# Shaping a minibinder against bacterial ATP synthase subunit delta

Target, bacterial ATP synthase subunit delta (possibly a single domain of it): MSNSAISIRYAKALLNIASEEKQVERYAEELAAISEVLKQEDLLRLLLDSPTFPLQKKTAIMHDIADLLELSRGMCNFLDLLLEKGRIVYLPQIDLNYRKFADERSGVVRAKIKSANKLTKKRADEIQKGLEKQTGKQVVLSVEIDKSLIGGLQAEMGGKLFDGSVKTQLKRIADTLAKG

Starting minibinder, 65 residues: PSLNAKIWMAPIKQVAQTVEYLKGLVREAERAGEKRLAAYYKRETAYYSDKLRNFKAVLAEVLAQ

This is the structural model for those sequences.
């Protein structure tokens, strides 16, 4: 699904505020936490998104949840704005874009490796360091086991899928990141 | 109670208050002879009563875990 301009605008605005307060990672954690609650509870999300349910009651509900999650004042203010503008439906996309832009600003790239076989910690470290050396960026690696794979490995970075040997894939991934 | 249960306390409270408020508006509209307005509030009451019932069912399932 492509990102909407609304979700991008809100994510950038929140990131700017978080950067000024030197709390970029804190806001990322808080945003992920509230996004997960609403993702898991469809009935609650639908109530908060309803155009006929009073804003004051939506805000009271959100403040109680924010207290339970111990969200910062800045995050509470951001959520109030989303409710006021009828934009809470975009929260999952805002969360995704916030993480993406925060990583870009700090020079971090996230890679997902799917492997038919379990990767040793040493092998995973070698892949991570190889990508970091080739790209000049910090790489955060996640590894999944997918027994359906034939031929060993898949890597996903920046929404692009790469298949093949580890050496060949490191080259392709590095070339993709250099363009981007 | 767990976080999964606690998150439902405010939604249940706020929707229950809304249901009771709308029931009051039905009674006032009926006393005033405002049949169309009373019918509107009755539909809203039913809508939020259904939501309240569903929220309580979710809470009950969470508490049984």
């Amino acid at each position: 699904m492509s990102n909407s301009a609304i979700s991008i605008r809100y994510a950038k605005a929140l990131l700017n505020i978080a950067s000024e307060e030197k709390q970029v990672e804190r806001y990322a954690e808080e945003l992920a936490a509230i996004s997960e609650v609403l993702k898991q509870e469809d009935l609650l999300r639908l109530l908060l998104d309803s155009p006929t349910f009073p804003l004051q009651k939506k805000t009271a509900i959100m403040h109680d949840i924010a207290d339970l999650l111990e969200l910062s004042r800045g995050m509470c203010n951001f959520l109030d704005l989303l409710l006021e503008k009828g934009r809470i439906v975009y929260l999952p996309q805002i969360d995704l874009n916030y993480r993406k832009f925060a990583d870009e600003r700090s020079g971090v790239v996230r890679a997902k490796i799917k492997s038919a076989n379990k990767l040793t910690k040493k092998r995973a470290d070698e892949i991570q360091k190889g990508l970091e050396k080739q790209t000049g960026k910090q790489v955060v690696l996640s590894v999944e086991i997918d027994k359906s794979l034939i031929g060993g490995l898949q890597a996903e970075m920046g929404g692009k899928l790469f298949d093949g040997s580890v050496k060949t894939q490191l080259k392709r991934i590095a070339d993709t990141l250099a363009k981007g | 109670p767990s976080l999964n249960a606690k998150i439902w306390m405010a939604p249940i409270k706020q929707v229950a208050q809304t249901v009771e408020y709308l029931k009051g508006l039905v009674r006032e509209a009926e006393r005033a002879g405002e049949k169309r307005l009373a019918a509107y509030y009755k539909r809203e009451t039913a809508y939020y009563s259904d939501k309240l019932r569903n929220f309580k069912a979710v809470l009950a399932e969470v508490l049984a875990q």

The site is a hydrophobic patch built from the target's helical residues V37, L43, L44, L47, I61, I65 and L68. Charged E41, K57 and D64 border it, along with a target loop carrying S50, T52, F53 and P54. The binder meets this surface with two helices.

All structures and binding changes here come from a computer model's assessment of each variant, and none is measured. Each round makes a mutation in the working design, the best variant so far, and only improvements are carried forward.

## Round 1

Problem: In the binder's first helix, Q14 hydrogen-bonds to target K57 and rests against both K57 and I61. What does Q14I do?

Solution: It is expected to reduce affinity sharply, and the model cannot place the variant reliably. Isoleucine has no polar group to offer the lysine, so losing the hydrogen bond is a plausible cause.

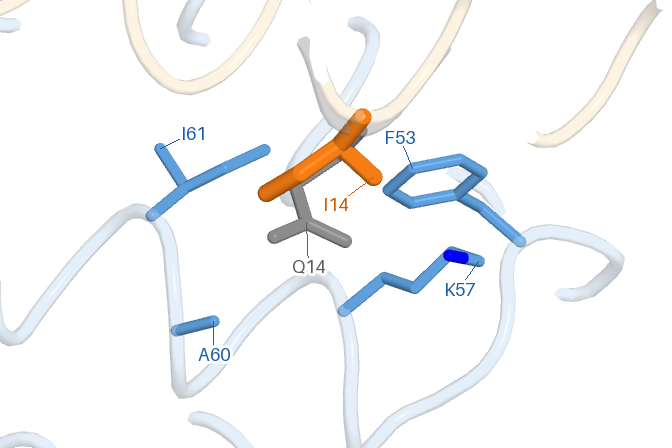
Q14I laid onto the earlier design's pose, with the old side chain gray, the new one orange and target F53, K57, A60 and I61 blue. Throughout, dashed lines are the polar contacts of just the one model drawn; the description keeps to bonds found in a majority of the models.

## Round 2

Problem: Binder W8, also in the first helix, lies against target E41, L43 and L44. How does W8N fare?

Solution: The variant falls far behind in the prediction, with no dependable bound arrangement. Small, polar asparagine probably cannot cover the leucines as the broad tryptophan ring does.

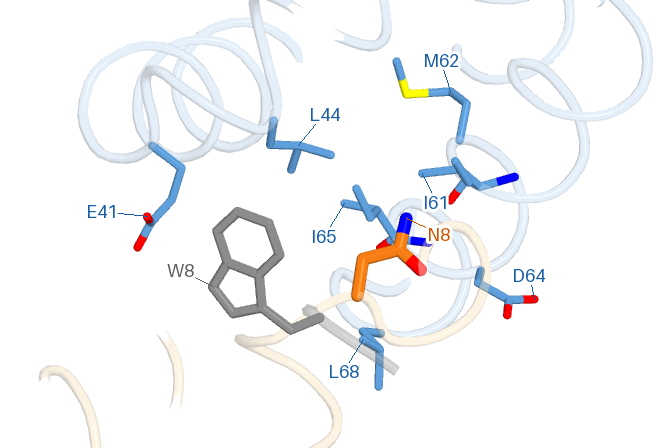
W8N laid onto the earlier design's pose, near target residues including E41, L44 and I61.

## Round 3

Problem: From the binder's second helix, F55 contacts target L43 and L47. What follows from F55V?

Solution: The predicted loss is large, and the binder's placement becomes uncertain. Valine is still hydrophobic, but it is likely too short to fill the space against these leucines.

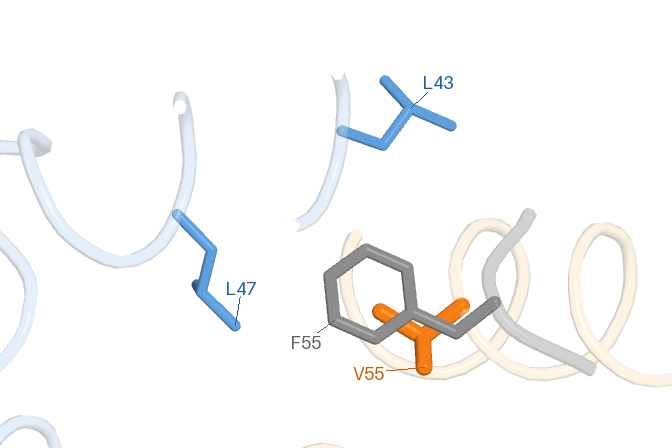
F55V beside target L43 and L47.

## Round 4

Problem: Binder P11 sits within the first helix, against target L44 and I61. What is the effect of P11I?

Solution: It underperforms in silico. I11 keeps target L44 but loses I61. Binder T18 gains target F53, while binder A10 and V15 lose target I61 and L47, respectively. Proline's compact ring may shape the helix in a way that seats its neighbours.

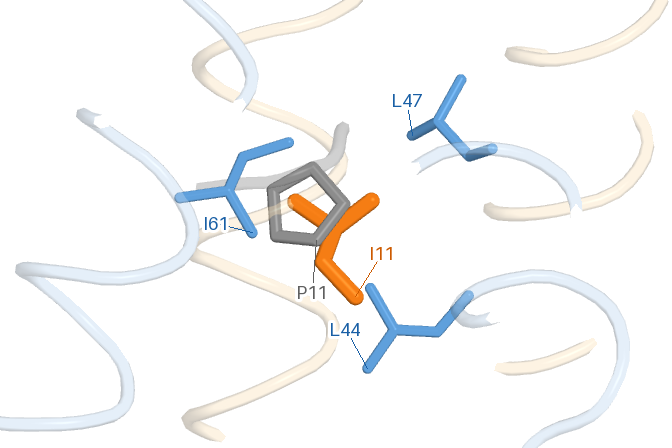
P11I with target L44, L47 and I61.

## Round 5

Problem: Q14N shortens the binder side chain that hydrogen-bonds to target K57 and touches I61, while keeping its amide. How does the prediction respond?

Solution: The modelled interface deteriorates severely, leaving no trustworthy pose. Reach appears to matter as well as polarity, since asparagine is only one methylene shorter than glutamine.

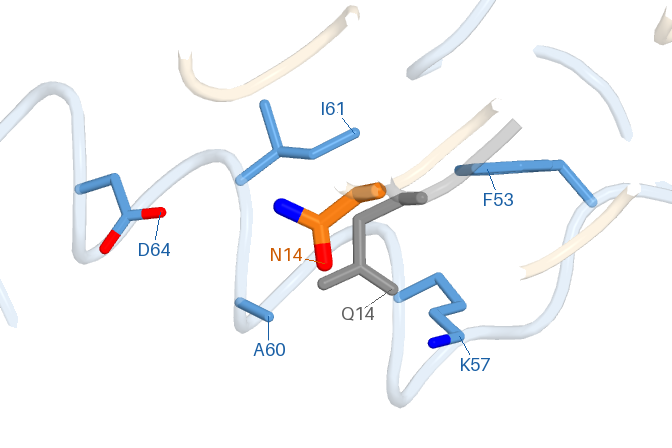
Q14N amid target F53, K57, A60, I61 and D64.

## Round 6

Problem: Binder N4, early in the first helix, has no consistent contact with the target. What does N4R do?

Solution: It is expected to enhance affinity greatly, and R4 enters the working design. The arginine lies along target E41 and forms a salt bridge with it. Binder I7 also gains target I65, while binder L3 eases off target L68. A long, positive side chain reaching the acidic edge of the site probably explains the gain.

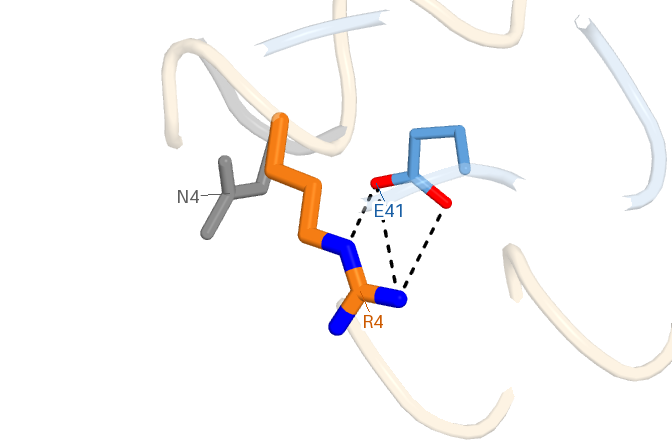
N4R next to target E41.

## Round 7

Problem: In the second helix, binder Y48 hydrogen-bonds to target T52 and leans on F53. How does Y48I fare?

Solution: It comes out far behind in the prediction. I48 makes no lasting target contact, and binder A10 loses target I61. The loop seems to suit tyrosine's ring and hydroxyl, though removing both together leaves their separate roles unresolved.

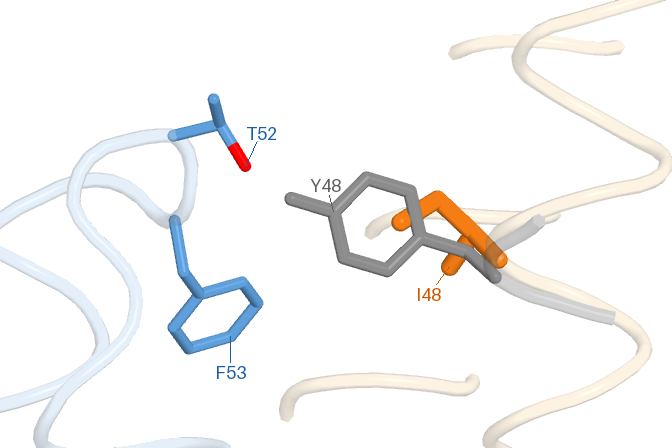
Y48I with target T52 and F53.

## Round 8

Problem: Binder R4 lies against target E41 in a salt bridge. What happens with R4Y?

Solution: A large predicted loss follows. Tyrosine still touches target E41 and hydrogen-bonds to it, and binder L3 regains target L68. A neutral hydrogen bond is apparently a poor substitute for the charge pair.

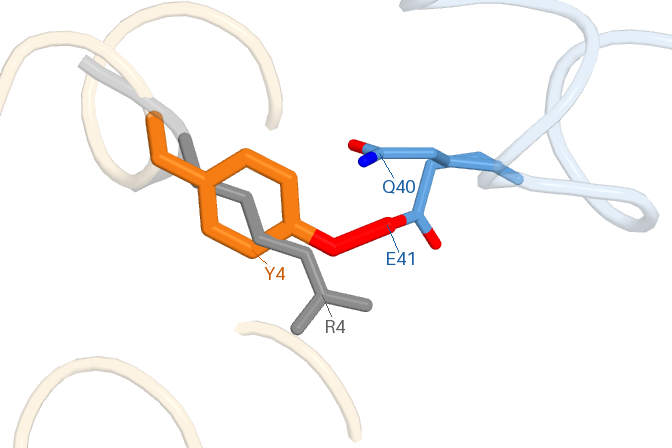
R4Y beside target Q40 and E41.

## Round 9

Problem: Binder A10, in the first helix, contacts target I61 and D64. What is the effect of A10I?

Solution: The modelled interface deteriorates. I10 retains those partners and adds target I65 and L68, but binder P11 loses target I61, and binder Q14 no longer nestles against target K57. The added bulk may hold neighbouring residues away from the surface.

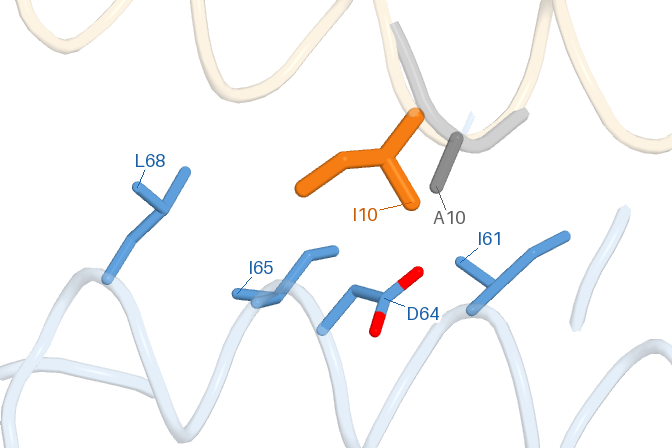
A10I among target I61, D64, I65 and L68.

## Round 10

Problem: With R4 in the working design, binder P11 still meets target L44 and I61. How does P11I do in this setting?

Solution: Again it underperforms in silico. This time I11 keeps both partners, and binder L3, Q14 and T18 gain target L68, A60 and F53, respectively. However, binder W8 loses target L44, and binder A10 loses target I61 as in round 4. Both results suggest that proline helps position the surrounding helix.

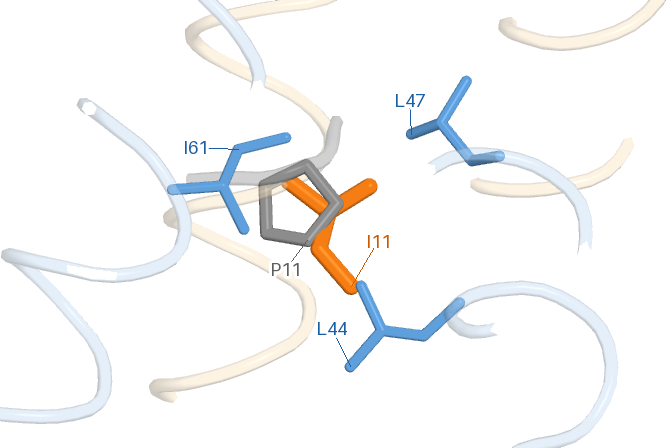
P11I alongside target L44, L47 and I61.

## Round 11

Problem: Binder Q14 touches target K57 and I61 and hydrogen-bonds to the lysine. What comes of introducing a negative charge with Q14D?

Solution: Predicted affinity drops steeply, and the model finds no convincing placement. Aspartate could attract lysine in principle, but it is as short as asparagine. Together, Q14I, Q14N and Q14D suggest a need for both length and a polar tip.

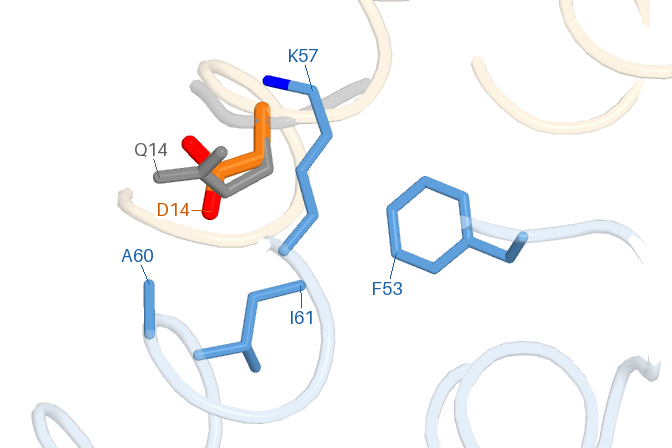
Q14D with target F53, K57, A60 and I61.

## Round 12

Problem: Near the start of the first helix, binder L3 only grazes target L68 and L69. What does L3W do?

Solution: It underperforms by a wide margin in silico. The tryptophan settles against target V37 and L69, and these contacts do not explain the loss.

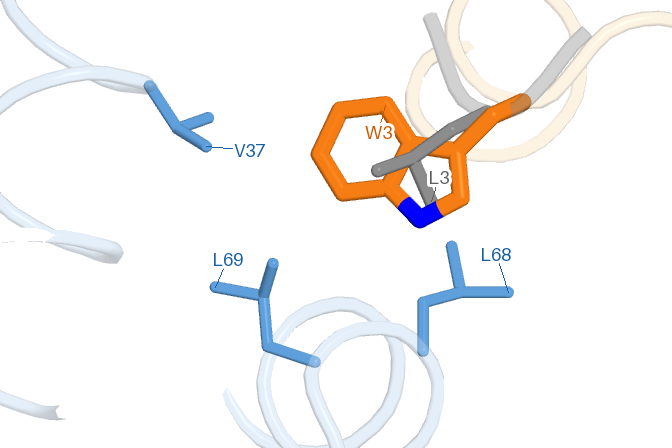
L3W near target V37, L68 and L69.

## Round 13

Problem: A10Y places an aromatic ring where the binder's alanine meets target I61 and D64. How does it compare?

Solution: It is expected to reduce affinity. Y10 keeps target D64 but trades I61 for I65, while binder L3 and T18 pick up target L68 and K57, respectively. As with A10I, a larger side chain probably disturbs the close fit that alanine allows.

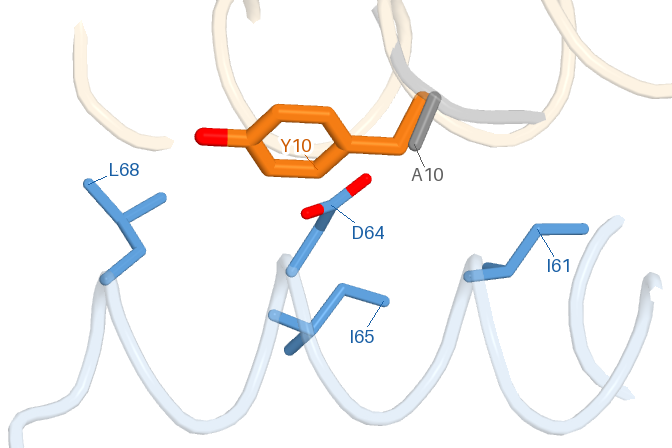
A10Y with target I61, D64, I65 and L68.

## Round 14

Problem: Further along the first helix, binder T18 lightly brushes target F53 and K57. What follows from T18H?

Solution: The variant comes out ahead in the prediction, and H18 joins the working design. Histidine rests against target F53, P54 and K57. New hydrogen bonds also link binder E44 to target T52 and binder Y48 to target S50. The ring likely fills space beside the loop and helps it settle against the binder's second helix.

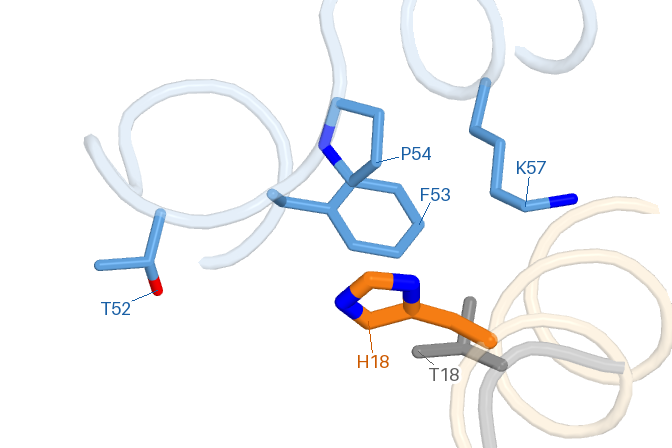
T18H beside target T52, F53, P54 and K57.

## Round 15

Problem: With H18 in place, binder R4 retains its salt bridge to target E41. What is the effect of R4F?

Solution: The result is a predicted loss, so arginine stays. Phenylalanine touches target E41 but cannot pair with its charge. Like R4Y, this suggests that the positive charge matters more than contact alone.

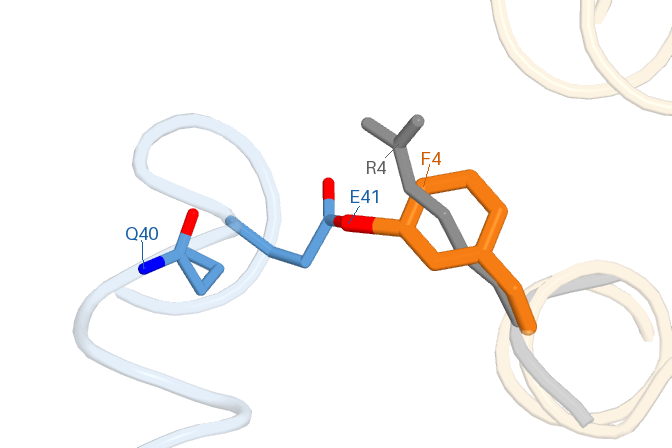
R4F with target Q40 and E41.

## What this target wants from a binder

The best design carries N4R and T18H. It far outperforms the start in silico, and its interface is confidently predicted.

Final sequence: PSLRAKIWMAPIKQVAQHVEYLKGLVREAERAGEKRLAAYYKRETAYYSDKLRNFKAVLAEVLAQ

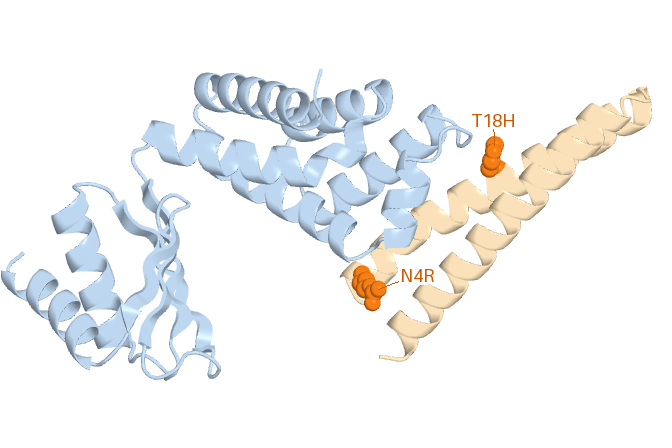
The whole final complex, with the target pale blue, the binder pale orange and the side chains changed by N4R and T18H as orange spheres.

Over the hydrophobic patch, the predictions favor large aromatic side chains: binder W8 on target L43 and L44, and binder F55 on target L43 and L47. Beside target I61 they favor compact residues, binder A10 and P11. Binder I7 and V15 add nonpolar contacts, though neither is varied here.

Around the rim, the predictions favor positively charged binder R4 at target E41 and the long amide of binder Q14 at target K57. The target loop around F53 suits rings with polar groups, supplied by binder H18 and Y48.

The predictions argue against shrinking the binder's aromatics at 8, 48 and 55, shortening Q14 or making it nonpolar, replacing P11 with isoleucine, removing the charge at 4, and adding bulk at 3 or 10.